The target is a HEPN domain-containing protein from Candidatus Gottesmanbacteria bacterium: MNTYIALSSLAMDLDRVSIGLYRKSYKMADRFAEEALKRRREIDGKKVKPYIVKLLGDMERSLKSADNDRKAEDTLMYSTLFQNAALAIK

The starting binder is a nanobody, numbered sequentially rather than by an antibody scheme: QVQLQESGGGLVQPGGSLRLSCTASESLYNILIMGWYRQISGKERELVARIGAKSGSTDYSDSVKGRFTITRDNTKNTVYLQMNSLKRGDTAVYYCNAQLVSGYGVVDIWGQGTQVTVSS

Predicted complex (target, then binder):
Amino acid sequence: MNTYIALSSLAMDLDRVSIGLYRKSYKMADRFAEEALKRRREIDGKKVKPYIVKLLGDMERSLKSADNDRKAEDTLMYSTLFQNAALAIK
Amino acid sequence: QVQLQESGGGLVQPGGSLRLSCTASESLYNILIMGWYRQISGKERELVARIGAKSGSTDYSDSVKGRFTITRDNTKNTVYLQMNSLKRGDTAVYYCNAQLVSGYGVVDIWGQGTQVTVSS
């Protein structure tokens, strides 16, 4: 998987988690959280800056949280950061 | 429609401090995230700091961690960026941003920007 494509796909999945949680569409949020974790596994940590590796771990922990309001906000924050990281290596 | 007004920019010496303010024209209840981006001349706009509307969770770029602090006052529909230990590399136009859910999408609202210049 191209790292740009993997990061961009992850960002898109996290947008969907955020929207799903905000709208209380929890099946949607769960589906895209599963997709986000799949995309995470496709990212080689050696091809991104160290701060991105840390953010990937923080994102994974956030997806396990039961605090849906915080999770909705945090996943949107991570989505933006991963999209910016994708554009930086494009 | 939400409109954002920034203030607090200006000229400051290296090591100095500034406090930016961004006021939304409406209640922040439908906004998920507010924050600050900056554009250094000749570069793309980059994240500086963001704060979650309900959780208060914050996120900072590595270049400003420990020096900048974002806070929010929901009673005034305002977010603040306290910028300490300013460096010449912080010279940029700083933009307030709000992200809100509209239908099944996320919408970005931007302010006009405020100039921060760090120079002796």
């Amino acid at each position: 998987m191209n790292t740009y494509i993997a990061l961009s796909s992850l960002a898109m999945d996290l947008d969907r988690v955020s929207i799903g949680l905000y709208r209380k569409s929890y099946k949607m949020a769960d589906r895209f959280a599963e997709e986000a974790l799949k995309r995470r596994r496709e990212i080689d940590g050696k091809k991104v800056k160290p701060y991105i590796v840390k953010l990937l771990g923080d994102m994974e922990r956030s997806l396990k949280s039961a605090d849906n309001d915080r999770k909705a906000e945090d996943t949107l924050m991570y989505s933006t950061l991963f999209q910016n990281a994708a554009l930086a290596i494009k | 429609q939400v409109q954002l007004q920034e203030s607090g920019g200006g000229l400051v010496q290296p090591g100095g401090s500034l406090r930016l303010s961004c006021t939304a024209s409406e209640s922040l209840y439908n906004i998920l995230i507010m924050g600050w981006y900056r554009q250094i001349s000749g570069k793309e706009r980059e994240l500086v700091a963001r704060i979650g509307a309900k959780s208060g969770s914050t996120d900072y770029s590595d270049s400003v961690k420990g020096r900048f602090t974002i806070t929010r006052d929901n009673t005034k529909n305002t977010v603040y960026l306290q910028m300490n230990s300013l460096k010449r590399g912080d010279t940029a136009v700083y933009y307030c941003n709000a992200q809100l859910v509209s239908g099944y999408g996320v919408v970005d609202i931007w302010g006009q920007g405020t100039q921060v210049t760090v120079s002796s």

The site is largely helical. The binder's CDR1 rests Leu32 and Ile33 on a hydrophobic patch of target Tyr22, Leu76 and Met77. CDR2 hydrogen-bonds to target Arg70, Glu73 and Thr80, while CDR3 reaches target Ile19 and Arg23. All structures and binding outcomes here are computer predictions, not measurements. Each trial modifies the best design so far, the incumbent.

If you swap Ile33 to Tyr and Gly105 to Leu in this binder, predicted binding goes down. Ile33 sits against target Leu76 and Met77, and Gly105, in CDR3, grazes target Ile19. Both swaps add bulk and may crowd the interface, but the variant has no reliable pose to confirm that.

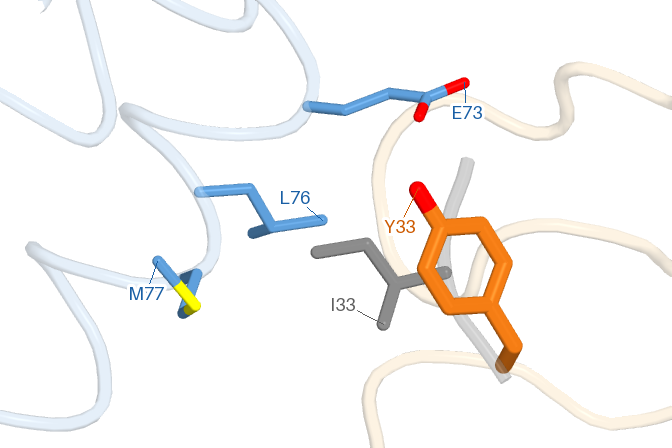
Ile33 to Tyr, with the old side chain gray, the new one orange, and target Glu73, Leu76 and Met77 blue. Each close-up shows one of several predicted models, with close polar atoms joined by dashes; a bond that most other predictions lack is treated as absent in the text.

Grafting Ile33 to Glu and Gly52 to Leu onto the incumbent loosens its predicted grip. The pose is uncertain, but a carboxylate seems ill suited to the greasy patch under position 33. Leucine may also be hard to fit where Gly52, in CDR2, skims target Glu73 and Met77.

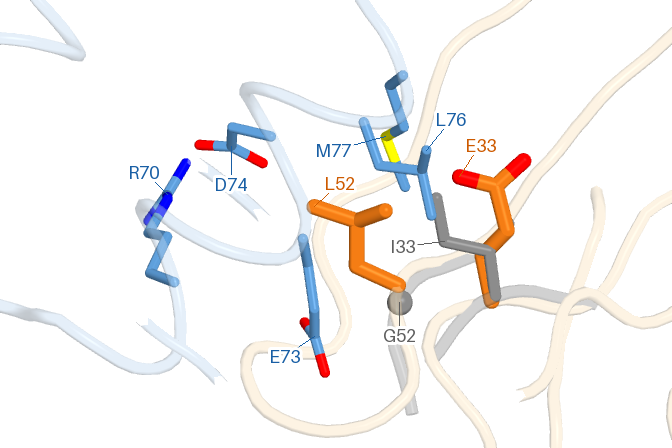
Ile33 to Glu and Gly52 to Leu, laid onto the earlier pose beside target Glu73, Leu76 and Met77.

Take Ile33 to Pro with Ser57 to Ala: the pair hurts predicted binding. Alanine cannot keep the hydrogen bond from Ser57, in CDR2, to target Arg70, and proline could distort CDR1 where it meets target Leu76 and Met77. With no dependable pose, either effect is conjecture.

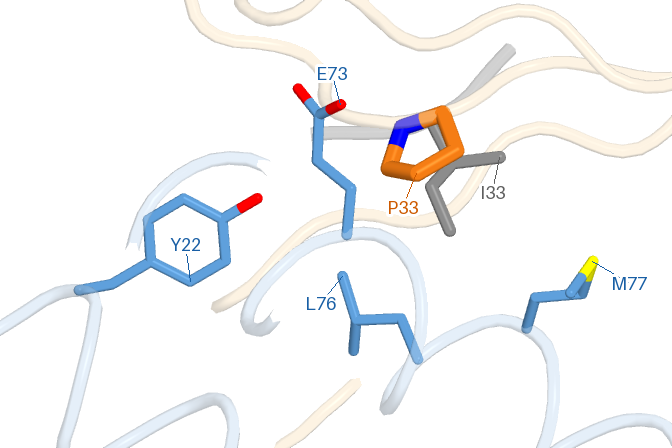
Ile33 to Pro, with target Tyr22, Leu76 and Met77.

For the variant with Gly52 to Ser and Gly105 to Thr, the interface is predicted to bind worse. Both glycines make only glancing contact, and their replacements cannot be placed with confidence. Glycine allows unusual backbone angles and close approach, so one of these positions may lack the freedom or room for its new residue.

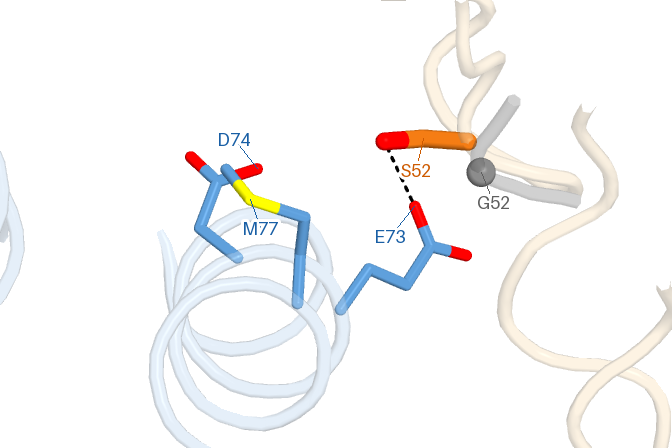
Gly52 to Ser, near target Glu73, Asp74 and Met77.

Swap Ser57 to Phe and Tyr104 to His, and computed binding falls. The first removes the hydroxyl that bonds to target Arg70; the second shrinks the CDR3 ring lying against target Arg23. Poorer packing there is plausible, though no trustworthy pose emerges and the swaps cannot be separated.

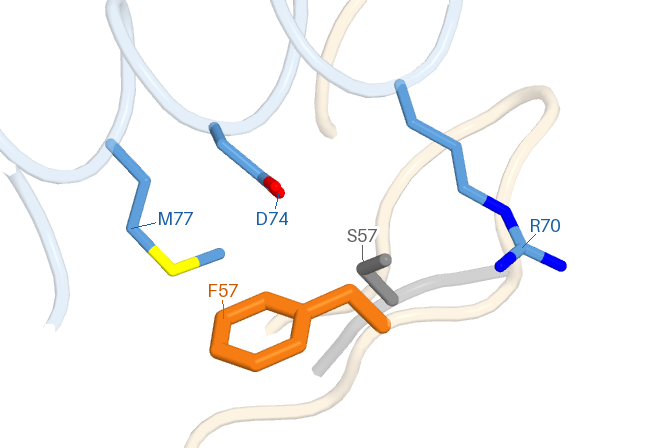
Ser57 to Phe, beside target Arg70, Asp74 and Met77.

Putting Gly52 to Lys and Ser57 to Arg on the incumbent weakens its modelled hold. Two long, positive side chains enter CDR2, replacing a light touch on target Glu73 and Met77 and a hydrogen bond to target Arg70. Their placement is unresolved, but every replacement of Gly52 has accompanied a loss, suggesting little room there.

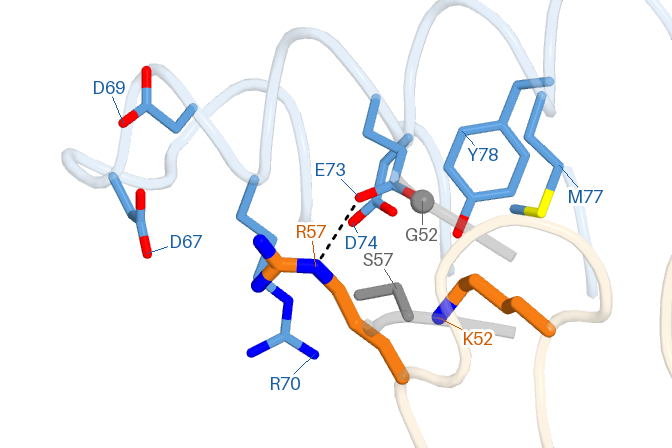
Gly52 to Lys and Ser57 to Arg, among target Arg70, Glu73, Asp74 and Met77.

Consider Arg50 to Lys with Ser57 to Gln, which reduces predicted binding. In the incumbent, Arg50 of CDR2 leans on target Met77 and hydrogen-bonds to target Thr80, while Ser57 bonds to target Arg70. The swaps preserve charge and polarity, and without a settled pose the contacts do not explain the loss.

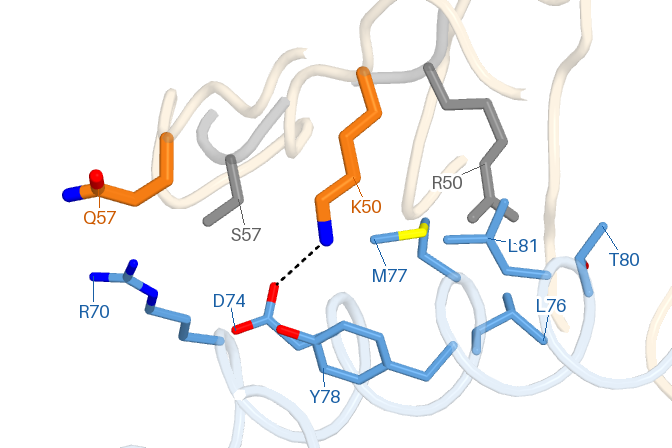
Arg50 to Lys and Ser57 to Gln, with target Arg70, Met77 and Thr80.

With Ser55 to Asp and Gly56 to Val, the interface is expected to bind less well. Ser55 hydrogen-bonds to target Glu73 through both backbone and side chain, and Gly56 just brushes the same glutamate. The new geometry is uncertain, but aspartate could repel that acid, and valine could strain the CDR2 turn.

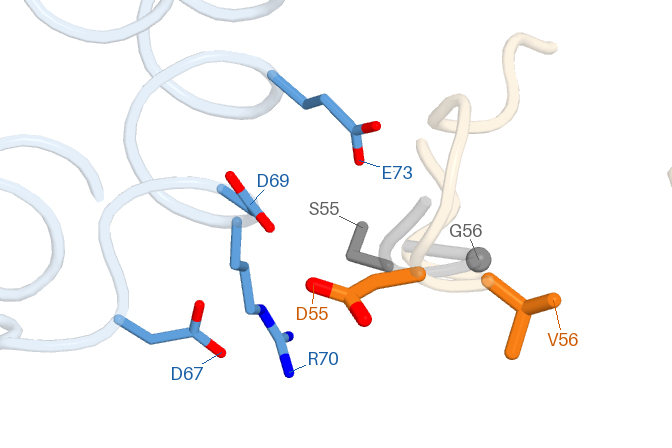
Ser55 to Asp and Gly56 to Val, laid onto the earlier pose near target Asp69, Arg70 and Glu73.

If you swap Gly105 to Ser and Val106 to Ile, predicted binding goes up. Ser105 only grazes target Ile19, as the glycine did. Ile106 keeps valine's packing against target Ile19 and Leu76 and, one carbon larger, also reaches target Asp15. That fuller fit is a plausible cause, though neither swap is tested alone. Both enter the incumbent.

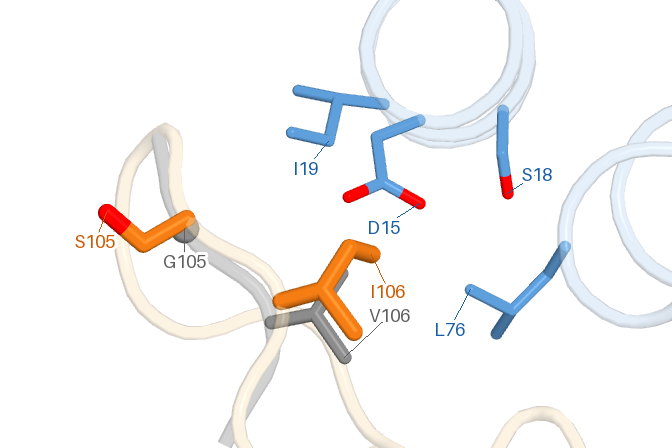
Gly105 to Ser and Val106 to Ile, with target Asp15, Ile19 and Leu76.

Grafting Leu32 to Phe onto this new incumbent greatly loosens its predicted grip. Leucine nestles against target Tyr22 and Leu76, whereas the phenylalanine variant finds no convincing pose. Since this lone swap keeps the position hydrophobic, shape probably matters: a broad, rigid ring may not fit where leucine does.

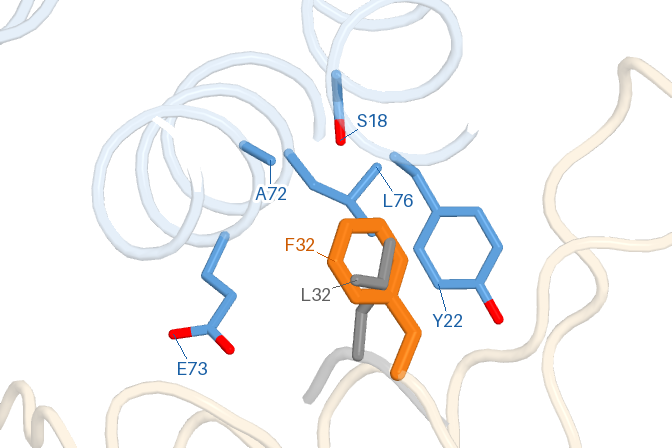
Leu32 to Phe, beside target Tyr22, Ala72 and Leu76.

Now take Asn30 to Tyr with Tyr104 to Pro, which hurts modelled binding. Asn30, in CDR1, hydrogen-bonds to target Tyr22, which its replacement hardly contacts. Tyr104 both packs against and hydrogen-bonds to target Arg23, while proline merely skims target Ile19. Either loss could account for the decline.

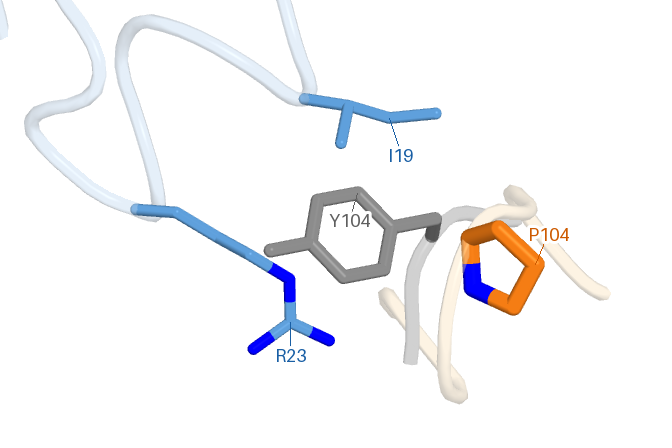
Tyr104 to Pro, with target Ile19 and Arg23.

The variant with Tyr104 to Gly and Ile106 to Val is predicted to bind worse. Glycine gives up the packing and hydrogen bond with target Arg23, and the backbone bond from binder Gly103 to that arginine goes too. Valine no longer reaches target Asp15. CDR3 thus appears to lose support in two places.

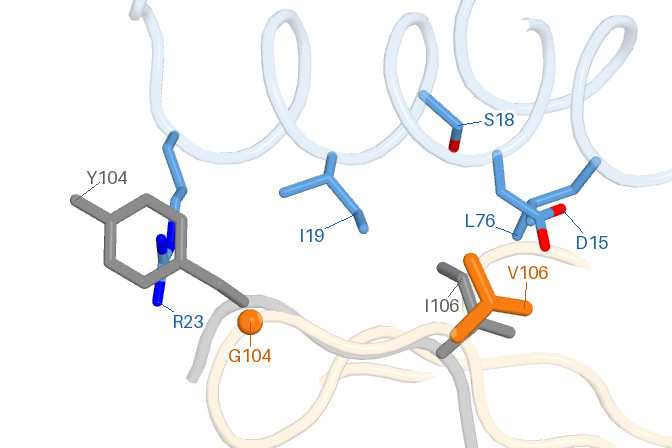
Tyr104 to Gly and Ile106 to Val, with target Asp15, Ile19, Arg23 and Leu76.

Swap Ser57 to Arg and Ser102 to Glu, and computed binding rises. Arg57 trades serine's contacts with target Arg70 for packing and a salt bridge with target Asp74, apparently outweighing the like charge of Arg70 nearby. Position 102, in CDR3, has no lasting contact before or after, though an indirect contribution is possible. Elsewhere, binder Arg50 gains a bond to the backbone of target Met77, binder Val101 meets target Arg23, and binder Ile33 leaves target Glu73. Both swaps are kept.

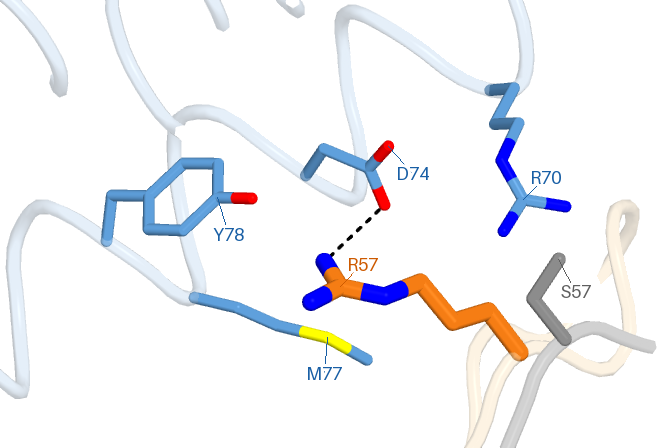
Ser57 to Arg, among target Arg70, Asp74, Met77 and Tyr78.

Adding Ile33 to Ser and Ser55 to Thr sharply weakens the incumbent's predicted hold. Thr55 retains both hydrogen bonds to target Glu73 and packs more widely, but Ser33 loses touch with target Leu76 and Met77. Binder Arg50 and Val101 also shed contacts, although binder Gln99 gains a bond to target Thr80. Uncovering the hydrophobic patch seems the likeliest cost, but the swaps are not separated.

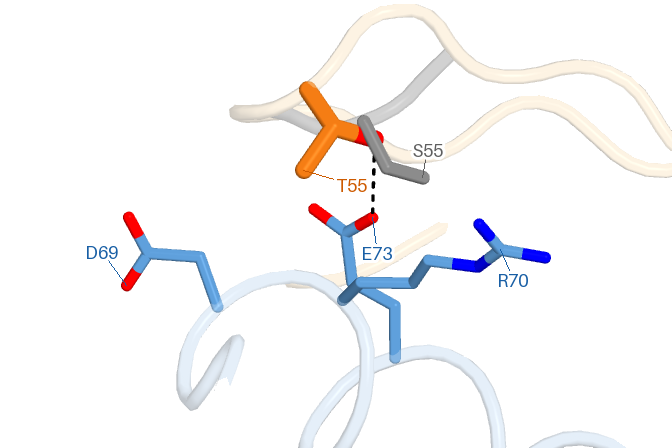
Ser55 to Thr, beside target Asp69, Arg70 and Glu73.

Consider Leu32 to Gln with Ile33 to Tyr: predicted binding suffers badly. Both aliphatic residues covering target Tyr22, Leu76 and Met77 are replaced, one by a polar amide and one by a large ring. No reliable pose results, but the loss fits a preference for compact hydrophobic side chains here.

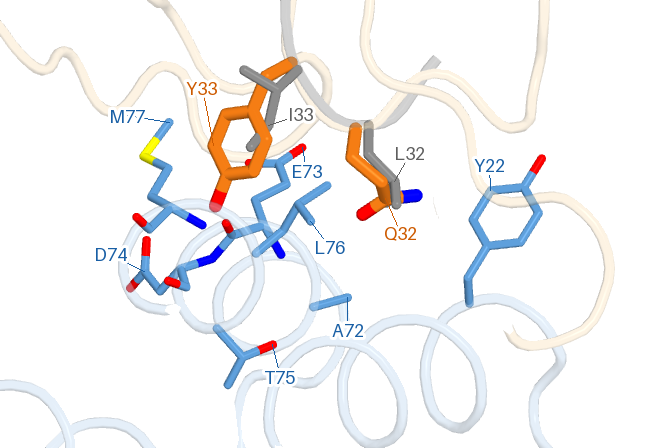
Leu32 to Gln and Ile33 to Tyr, laid onto the earlier pose by target Tyr22, Leu76 and Met77.

For the Arg50 to Pro variant, the interface is predicted to bind far better. Proline still rests on target Met77 but gives up arginine's hydrogen bonds to that residue's backbone and to target Thr80. Binder Leu47 now meets target Asn84, binder Asp59 bonds to target Tyr51, and binder Arg57 shifts its packing from target Asp74 to Tyr78. Binder Lys54 loses its packing and salt bridge with target Asp69. The compact ring may let this face of the nanobody settle closer, and the swap is kept.

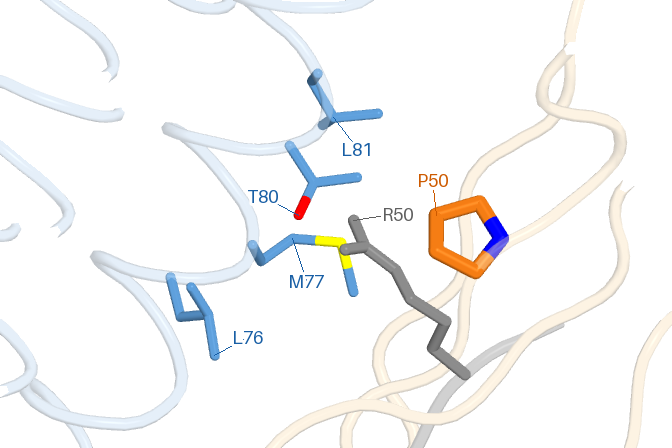
Arg50 to Pro, with target Leu76, Met77, Thr80 and Leu81.

The best design carries Arg50 to Pro, Ser57 to Arg, Ser102 to Glu, Gly105 to Ser and Val106 to Ile. Its interface is modelled with confidence, and it is predicted to bind far better than the start: QVQLQESGGGLVQPGGSLRLSCTASESLYNILIMGWYRQISGKERELVAPIGAKSGRTDYSDSVKGRFTITRDNTKNTVYLQMNSLKRGDTAVYYCNAQLVEGYSIVDIWGQGTQVTVSS

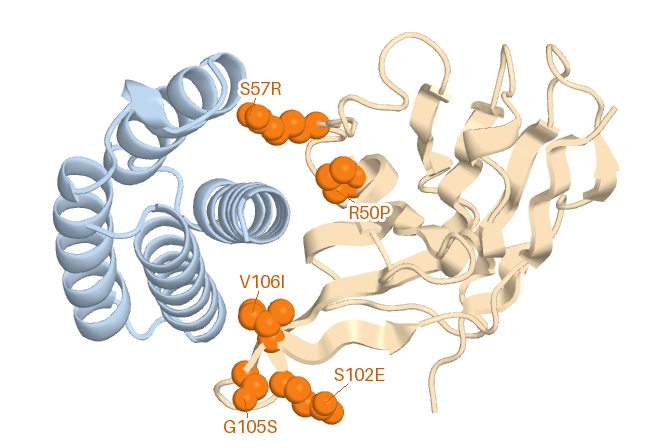
The final complex, with the target pale blue, the binder pale orange and the side chains that differ from the start as orange spheres.

Against this target, the predictions favor a binder with a snug aliphatic centre: Leu32 and Ile33 on target Tyr22, Leu76 and Met77, and Ile106 on target Asp15, Ile19 and Leu76. They also favor proline at binder position 50, the one gain traceable to a single swap.

Around that centre, they favor matched polar partners. Binder Ser55 and the backbone of residues 53 to 55 hold target Glu73, while binder Tyr104 and the Gly103 backbone hold target Arg23. In the final model, binder Arg57, Asp59 and Gln99 hydrogen-bond to target Tyr78, Tyr51 and Thr80 respectively, and framework Asp62 forms a salt bridge with target Lys49.

The clearest thing to avoid in the binder is phenylalanine at 32. Paired swaps argue more tentatively against polar residues at 32 or 33, tyrosine or proline at 33, a side chain at 52, an acid at 55 and removing Tyr104. Hydrogen bonds need not all be preserved, since giving some up can be favorable when the wider interface is predicted to fit better.